# A nanobody against an HMA domain, mutation by mutation

Our starting design is a 121-residue nanobody, set against a helix and the neighbouring strand of an HMA domain-containing protein from Actinomycetes.

Target sequence: MAEQTFSVDGLRCAGCVETVTNALTALQRVNSVAVDLDADGPSTVRISADVELTREQVQAALSGSGDFSVVGQG

Starting nanobody: QVQLVESGGGSVQAGGSLRLSCAASGVTSSYFSNGWFRQAPGKQREFVAAIFFISGRIYYADSVKGRFTITRDNAKNTMYLQMDSLKPEDTAVYYCNANIRDYDGRIYAYWGQGTQVTVSS

The predicted pose of the binder on its target:
Amino acid sequence: MAEQTFSVDGLRCAGCVETVTNALTALQRVNSVAVDLDADGPSTVRISADVELTREQVQAALSGSGDFSVVGQG
Amino acid sequence: QVQLVESGGGSVQAGGSLRLSCAASGVTSSYFSNGWFRQAPGKQREFVAAIFFISGRIYYADSVKGRFTITRDNAKNTMYLQMDSLKPEDTAVYYCNANIRDYDGRIYAYWGQGTQVTVSS
């Protein structure tokens, strides 16, 4: 399966990357995550999974971990 | 290959204690995090506790703060969860999780098979 890319706003530091990564790897069928932190704008989050994740699934996972917003895909 | 084996689960009365262990093998690169999740029947898997290796921070779910303690023996590559003051709502299958940063810069998720914890009133 090809990797999905999401733009996520609200990540400001390494601690945010840790909590976001932890939340996303806990989703079912997620194999790996890569986060390219951009403290000045939306960060790029790349997710490899066995199923296609919806924007809503990703947003729900992140909302439990803090004030993070999925603002784009692709 | 990375393998995680949980042990220490069982049945206990409310107010009791259990200690879970998670022995890891096959880890050849850097830990990003090591933690515990749990899943009760008919519910989604929920976060319990984690140790993050870059920051050195330890996080607990609000529902277990003050009752559960996560630790790690680095020499044995083994993580523990001390569970005190157990409640019936702690009943679940507990899963060991290791998130490992590989040489490609990605964080890969690994899971154990789970160990049952049952807390009866």

Numbering runs sequentially along each chain, with no antibody scheme. All structures and binding effects here are model predictions, not experimental findings.

Along the helix, the nanobody's CDR1 and CDR2 gather around target E18, T21 and N22, while its framework covers A26. CDR3 reaches target T25 and runs beside the strand, where binder I107 and A109 form backbone hydrogen bonds with target V33 and N31. We compare each mutant with the parent, the best design up to that point.

## N97D and Y108D

We begin with N97D and Y108D, and the predicted effect is strongly negative. In the parent's CDR3, N97 grazes target N22 and Y108 rests against target S32. The mutant cannot be placed reliably. Losing the ring or adding negative charge could be responsible, and we cannot separate the mutations.

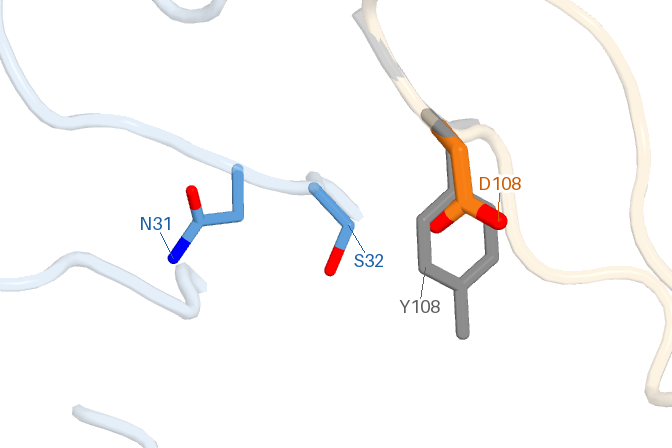
Y108D, laid onto the parent's pose near target N31 and S32, with the old side chain gray, the new one orange and target residues blue. Throughout, dashed lines are the polar contacts of just the one model drawn; only those that persist from model to model count as bonds in the text.

## N99V

With N99V, the nanobody is predicted to bind far more weakly. This CDR3 asparagine both touches target T25 and hydrogen-bonds to it. Valine's side chain cannot make that bond, which may explain why no dependable pose emerges.

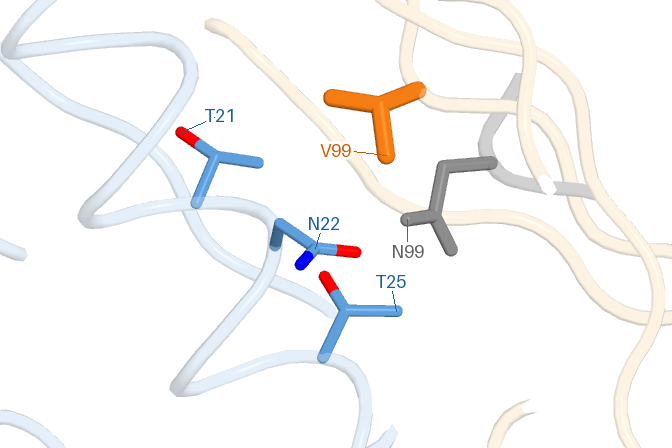
N99V beside target T21, N22 and T25.

## F53N and R106Y

Pairing F53N with R106Y has a large negative predicted effect. F53, in CDR2, only brushes target E18. R106, in CDR3, forms a salt bridge with target E3, hydrogen-bonds to S32 and lies against S32 and A34. Tyrosine cannot keep the salt bridge, but the mutant's placement is uncertain and either mutation could be responsible.

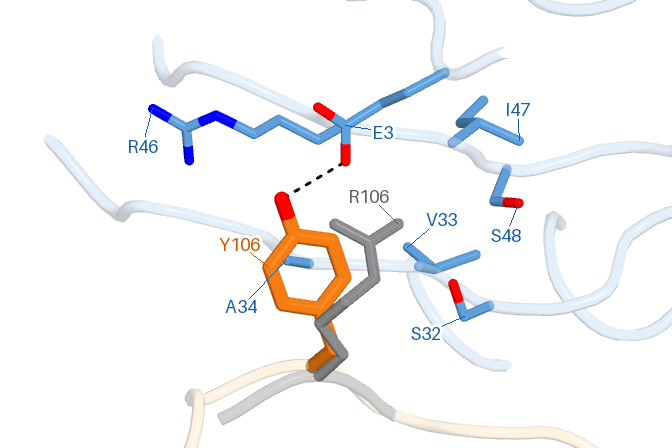
R106Y among target E3, S32, A34 and R46.

## S33P and R57K

The mutant carrying S33P and R57K is predicted to bind much more weakly. CDR1's S33 skims target N22, and CDR2's R57 has no lasting target contact. Proline might distort the backbone, but without a trustworthy pose, the contacts leave this unexplained.

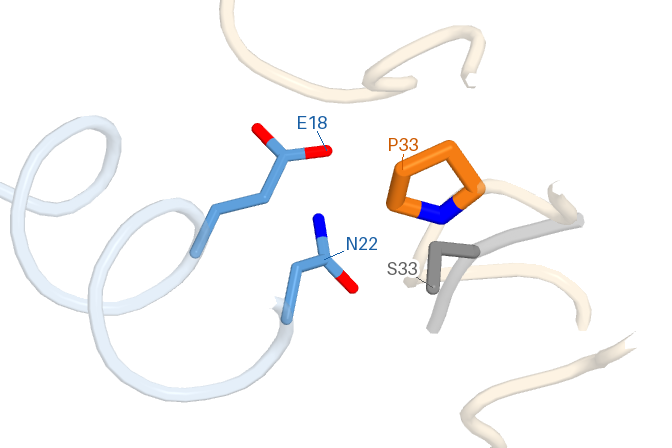
S33P near target E18 and N22.

## N99D and R106M

For N99D with R106M, both in CDR3, the predicted effect is strongly negative. Aspartate puts a charge beside target T25 and lacks asparagine's hydrogen-bond donor, while methionine cannot form a salt bridge with target E3. Either could matter, and the model settles on no clear arrangement.

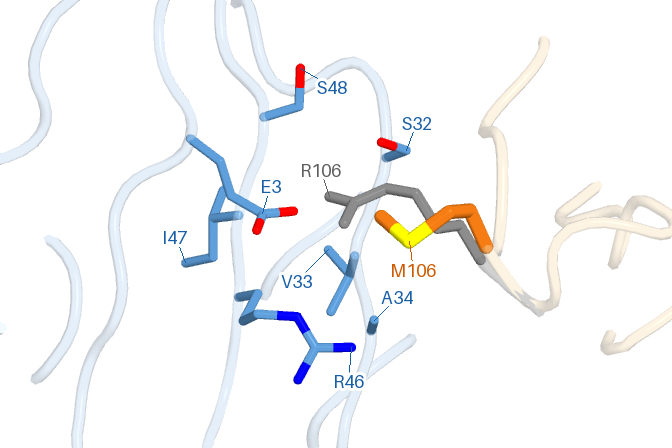
R106M, laid onto the parent's pose near target E3, S32 and R46.

## R106D

Now take R106D alone: the predicted effect is about neutral. The parent's arginine pairs with target E3 but also sits near the like charge of target R46. Aspartate gives up the old contacts and forms a salt bridge with R46 instead. One pairing seems to compensate for the other, and we keep the parent.

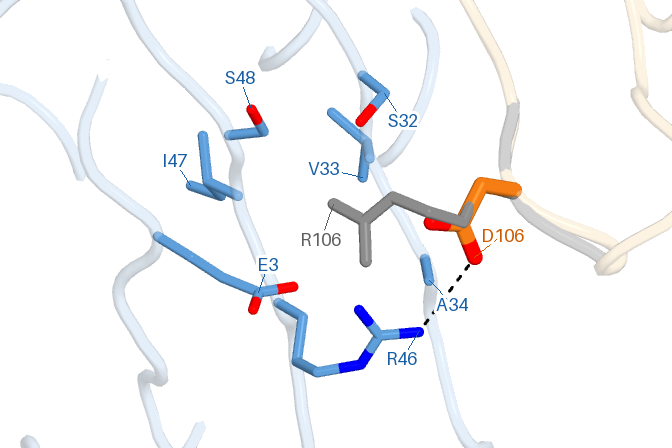
R106D with target E3, S32 and R46.

## S55K

S55K, in CDR2, is predicted to bind more weakly. The serine hydrogen-bonds to target E18 through both backbone and side chain. You might expect lysine to suit a glutamate, yet it makes no stable target contact. Binder R57 picks up a salt bridge to E18 and Y59 a hydrogen bond, apparently without repaying the loss.

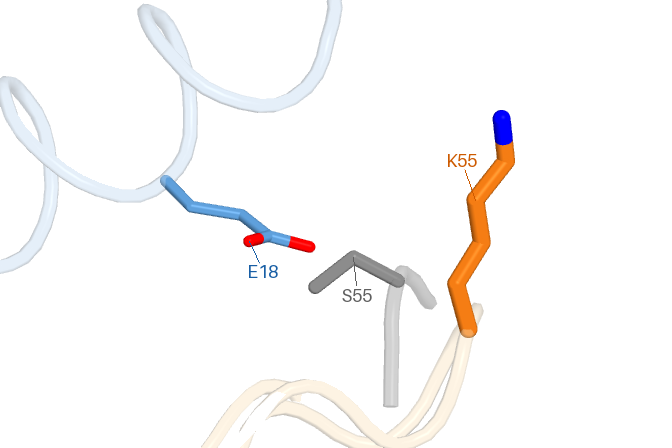
S55K near target E18.

## F32L and I54L

Together, F32L and I54L have a negative predicted effect. In CDR1, leucine still meets target E18 and T21, as F32 does. In CDR2, L54 turns a glancing contact with E18 into packing and a backbone hydrogen bond, and F53's backbone also bonds to E18. However, binder R106 stops leaning on target S32. New contacts do not guarantee a gain.

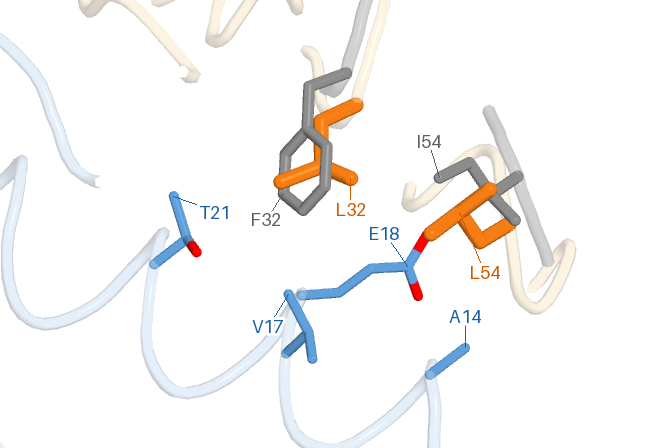
F32L and I54L near target A14, V17, E18 and T21.

## F32L

On its own, F32L is also predicted to bind more weakly, so it needs no help from I54L to do so. Leucine keeps the contacts with target E18 and T21, and binder F53 and I54 engage E18 more closely. But framework R45 and W111 lose their hold on target A26, and R106 its packing against S32. Perhaps the larger, flat ring sets how the whole nanobody sits.

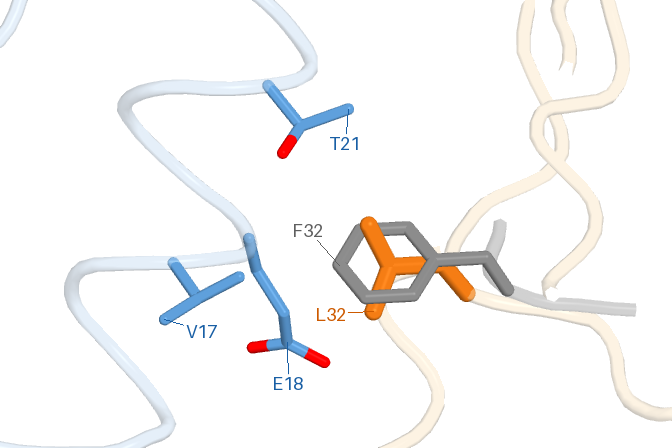
F32L beside target V17, E18 and T21.

## F32G

Going down to glycine with F32G, the predicted effect is strongly negative. No side chain remains to cover target E18 and T21, and no convincing pose is found. Lost packing, perhaps with a floppier CDR1, would fit a penalty larger than leucine's.

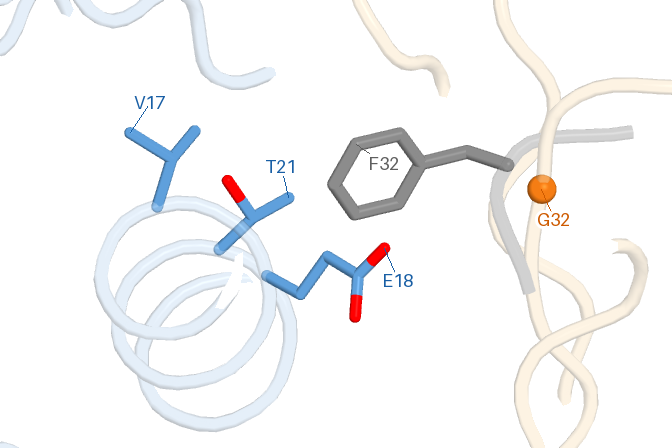
F32G beside target V17, E18 and T21.

## I58T

The I58T mutant is predicted to bind more weakly. Neither isoleucine nor threonine at this CDR2 position keeps in touch with the target, so the contacts offer no explanation. The larger hydrophobic side chain may support the nanobody's own structure.

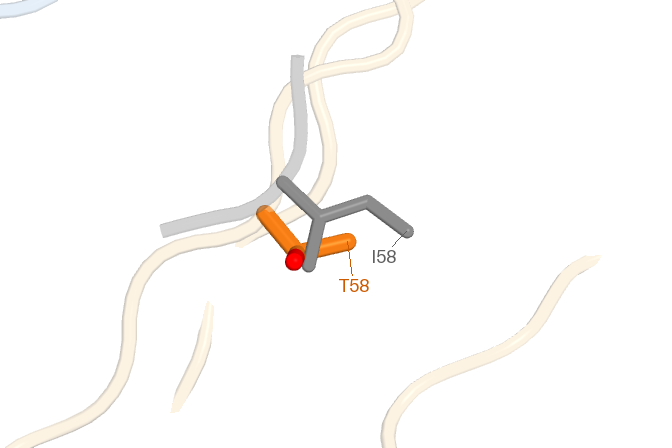
I58T, with no target residue close enough to be drawn.

## F32Y and I107S

Combine F32Y with I107S, and the predicted effect is sharply negative. Binder F32 and I107 both press against target T21. Tyrosine adds a hydroxyl there, while serine removes hydrophobic bulk from a residue whose backbone pairs with target V33. The pose becomes uncertain, and we cannot apportion the loss.

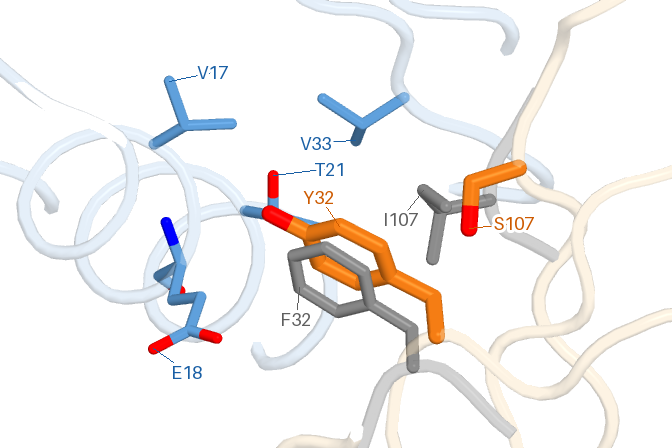
F32Y and I107S near target V17, E18, T21 and V33.

## A109P

With A109P, in CDR3, the nanobody is predicted to bind more tightly. Proline keeps alanine's contact with target T25. It has no backbone NH, and the backbone hydrogen bond to target N31 disappears, as does binder R106's contact with A34. The lost contacts cannot explain a gain; plausibly, the ring holds CDR3 in a suitable shape. This mutant becomes the parent.

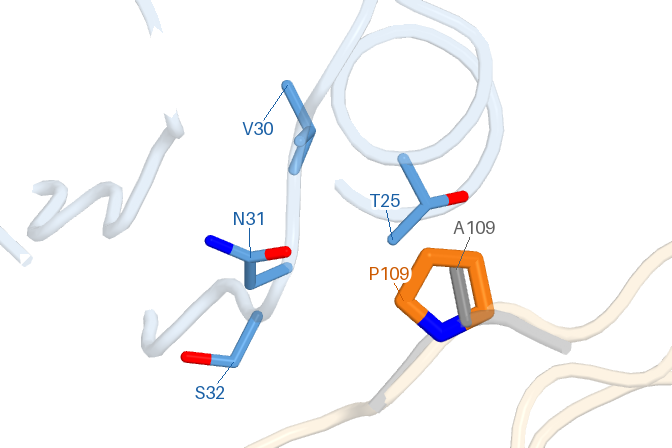
A109P beside target T25, V30, N31 and S32.

## S33A

On this new parent, S33A has a large negative predicted effect. The CDR1 serine makes only a faint contact with target N22, yet removing its hydroxyl leaves no reliable pose. The hydroxyl may help organise the loop, which would also fit the earlier mutant containing S33P.

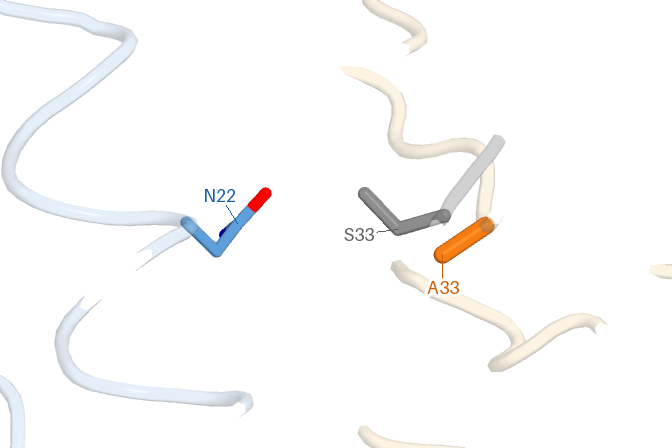
S33A, laid onto the parent's pose near target N22.

## R106K

R106K preserves the charge and is predicted to bind more weakly. Lysine keeps the salt bridge with target E3 and the packing against S32, but loses the hydrogen bond to S32. Binder I54 also loses the backbone hydrogen bond it makes to target E18 in this parent. Charge alone seems insufficient, though aspartate managed without the S32 bond by taking a different partner.

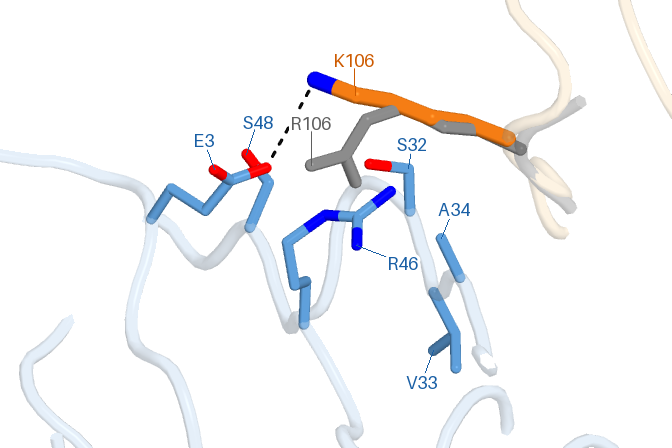
R106K with target E3, S32 and R46.

## I54F and R106E

For I54F with R106E, the predicted effect is strongly negative, and the complex is poorly defined. Phenylalanine adds bulk where CDR2's backbone bonds to target E18, and glutamate brings a like charge toward target E3. Since aspartate is tolerated at 106 in the starting design, we cannot simply blame negative charge.

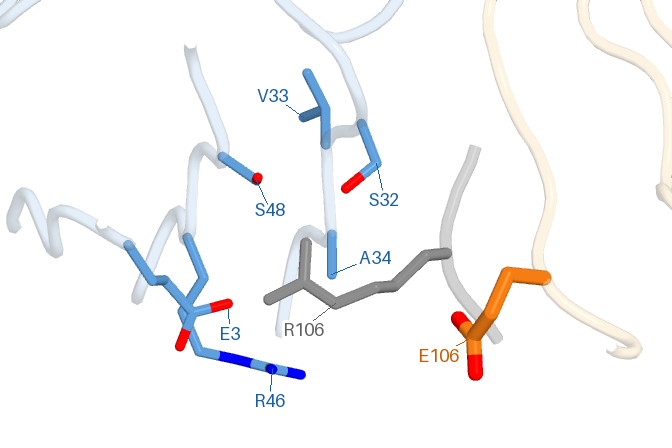
R106E, laid onto the parent's pose near target E3, S32 and R46.

## S29D and I54P

The mutant with S29D and I54P is predicted to bind more tightly. Position 29, in CDR1, makes no persistent target contact before or after. In CDR2, P54 gives up the backbone hydrogen bond to target E18, and S55 loses its backbone bond too, while R57 gains a salt bridge to E18. Proline may reshape the loop favourably, but neither mutation is tested alone. We carry both forward.

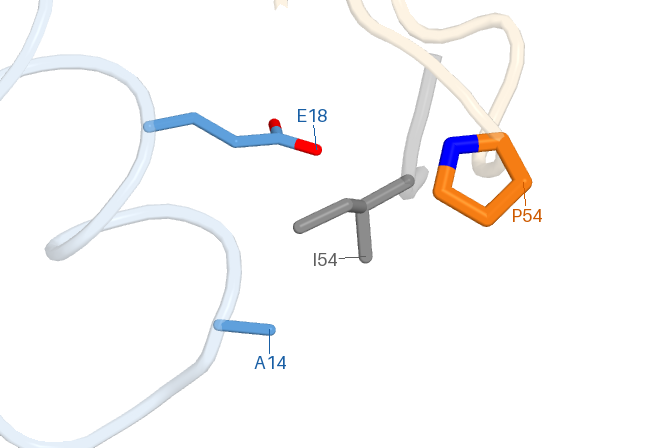
I54P near target A14 and E18.

## F52L

F52L is predicted to bind far more weakly than this parent. The CDR2 phenylalanine lies across target E18 and N22, and with leucine the model finds no credible placement. A broad ring probably covers this stretch of helix better than a smaller, branched side chain.

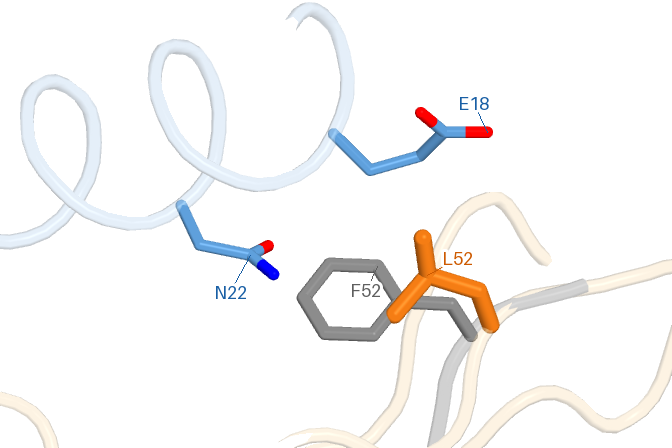
F52L beside target E18 and N22.

## What this target wants

The best design carries S29D, I54P and A109P. It is predicted to bind far more tightly than the start, with moderate confidence in the modelled interface.

Final nanobody: QVQLVESGGGSVQAGGSLRLSCAASGVTDSYFSNGWFRQAPGKQREFVAAIFFPSGRIYYADSVKGRFTITRDNAKNTMYLQMDSLKPEDTAVYYCNANIRDYDGRIYPYWGQGTQVTVSS

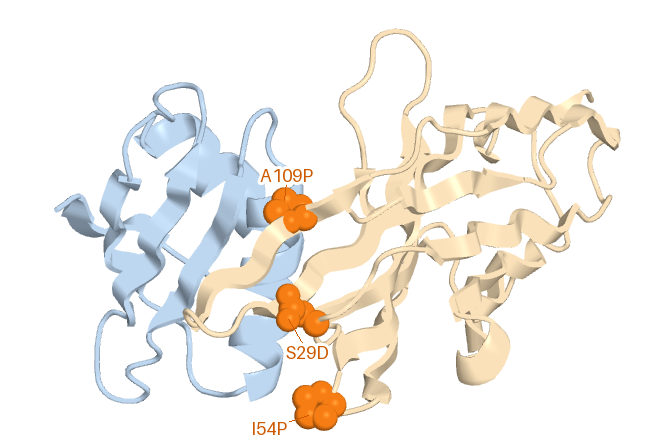
The whole final complex, with the target pale blue, the binder pale orange and the side chains that differ from the start as orange spheres.

Along the helix, the predictions favor aromatic rings at binder positions 32 and 52, covering target E18, T21 and N22, and asparagine at 99 to hydrogen-bond with T25. Target E18 takes polar partners: binder S55, R57 and Y59, the last also touching target T19. The R57 salt bridge is no guarantee, since it also appears with S55K. Framework F37, R45 and W111 meet target A26, though they are never varied.

At the strand, the favored design keeps I107 against target T21 and paired with V33, and Y108 on S32; both are changed only in double mutants. Position 106 accepts arginine facing target E3 or, in the starting design, aspartate facing R46. Proline is favored at 109, against target T25 and N31, and at 54 in company with D29.

The predictions argue against shrinking F32 or F52, putting valine at 99, or placing lysine at 55 or 106. They also favor leaving S33 and I58 alone, although these make little or no contact with the target.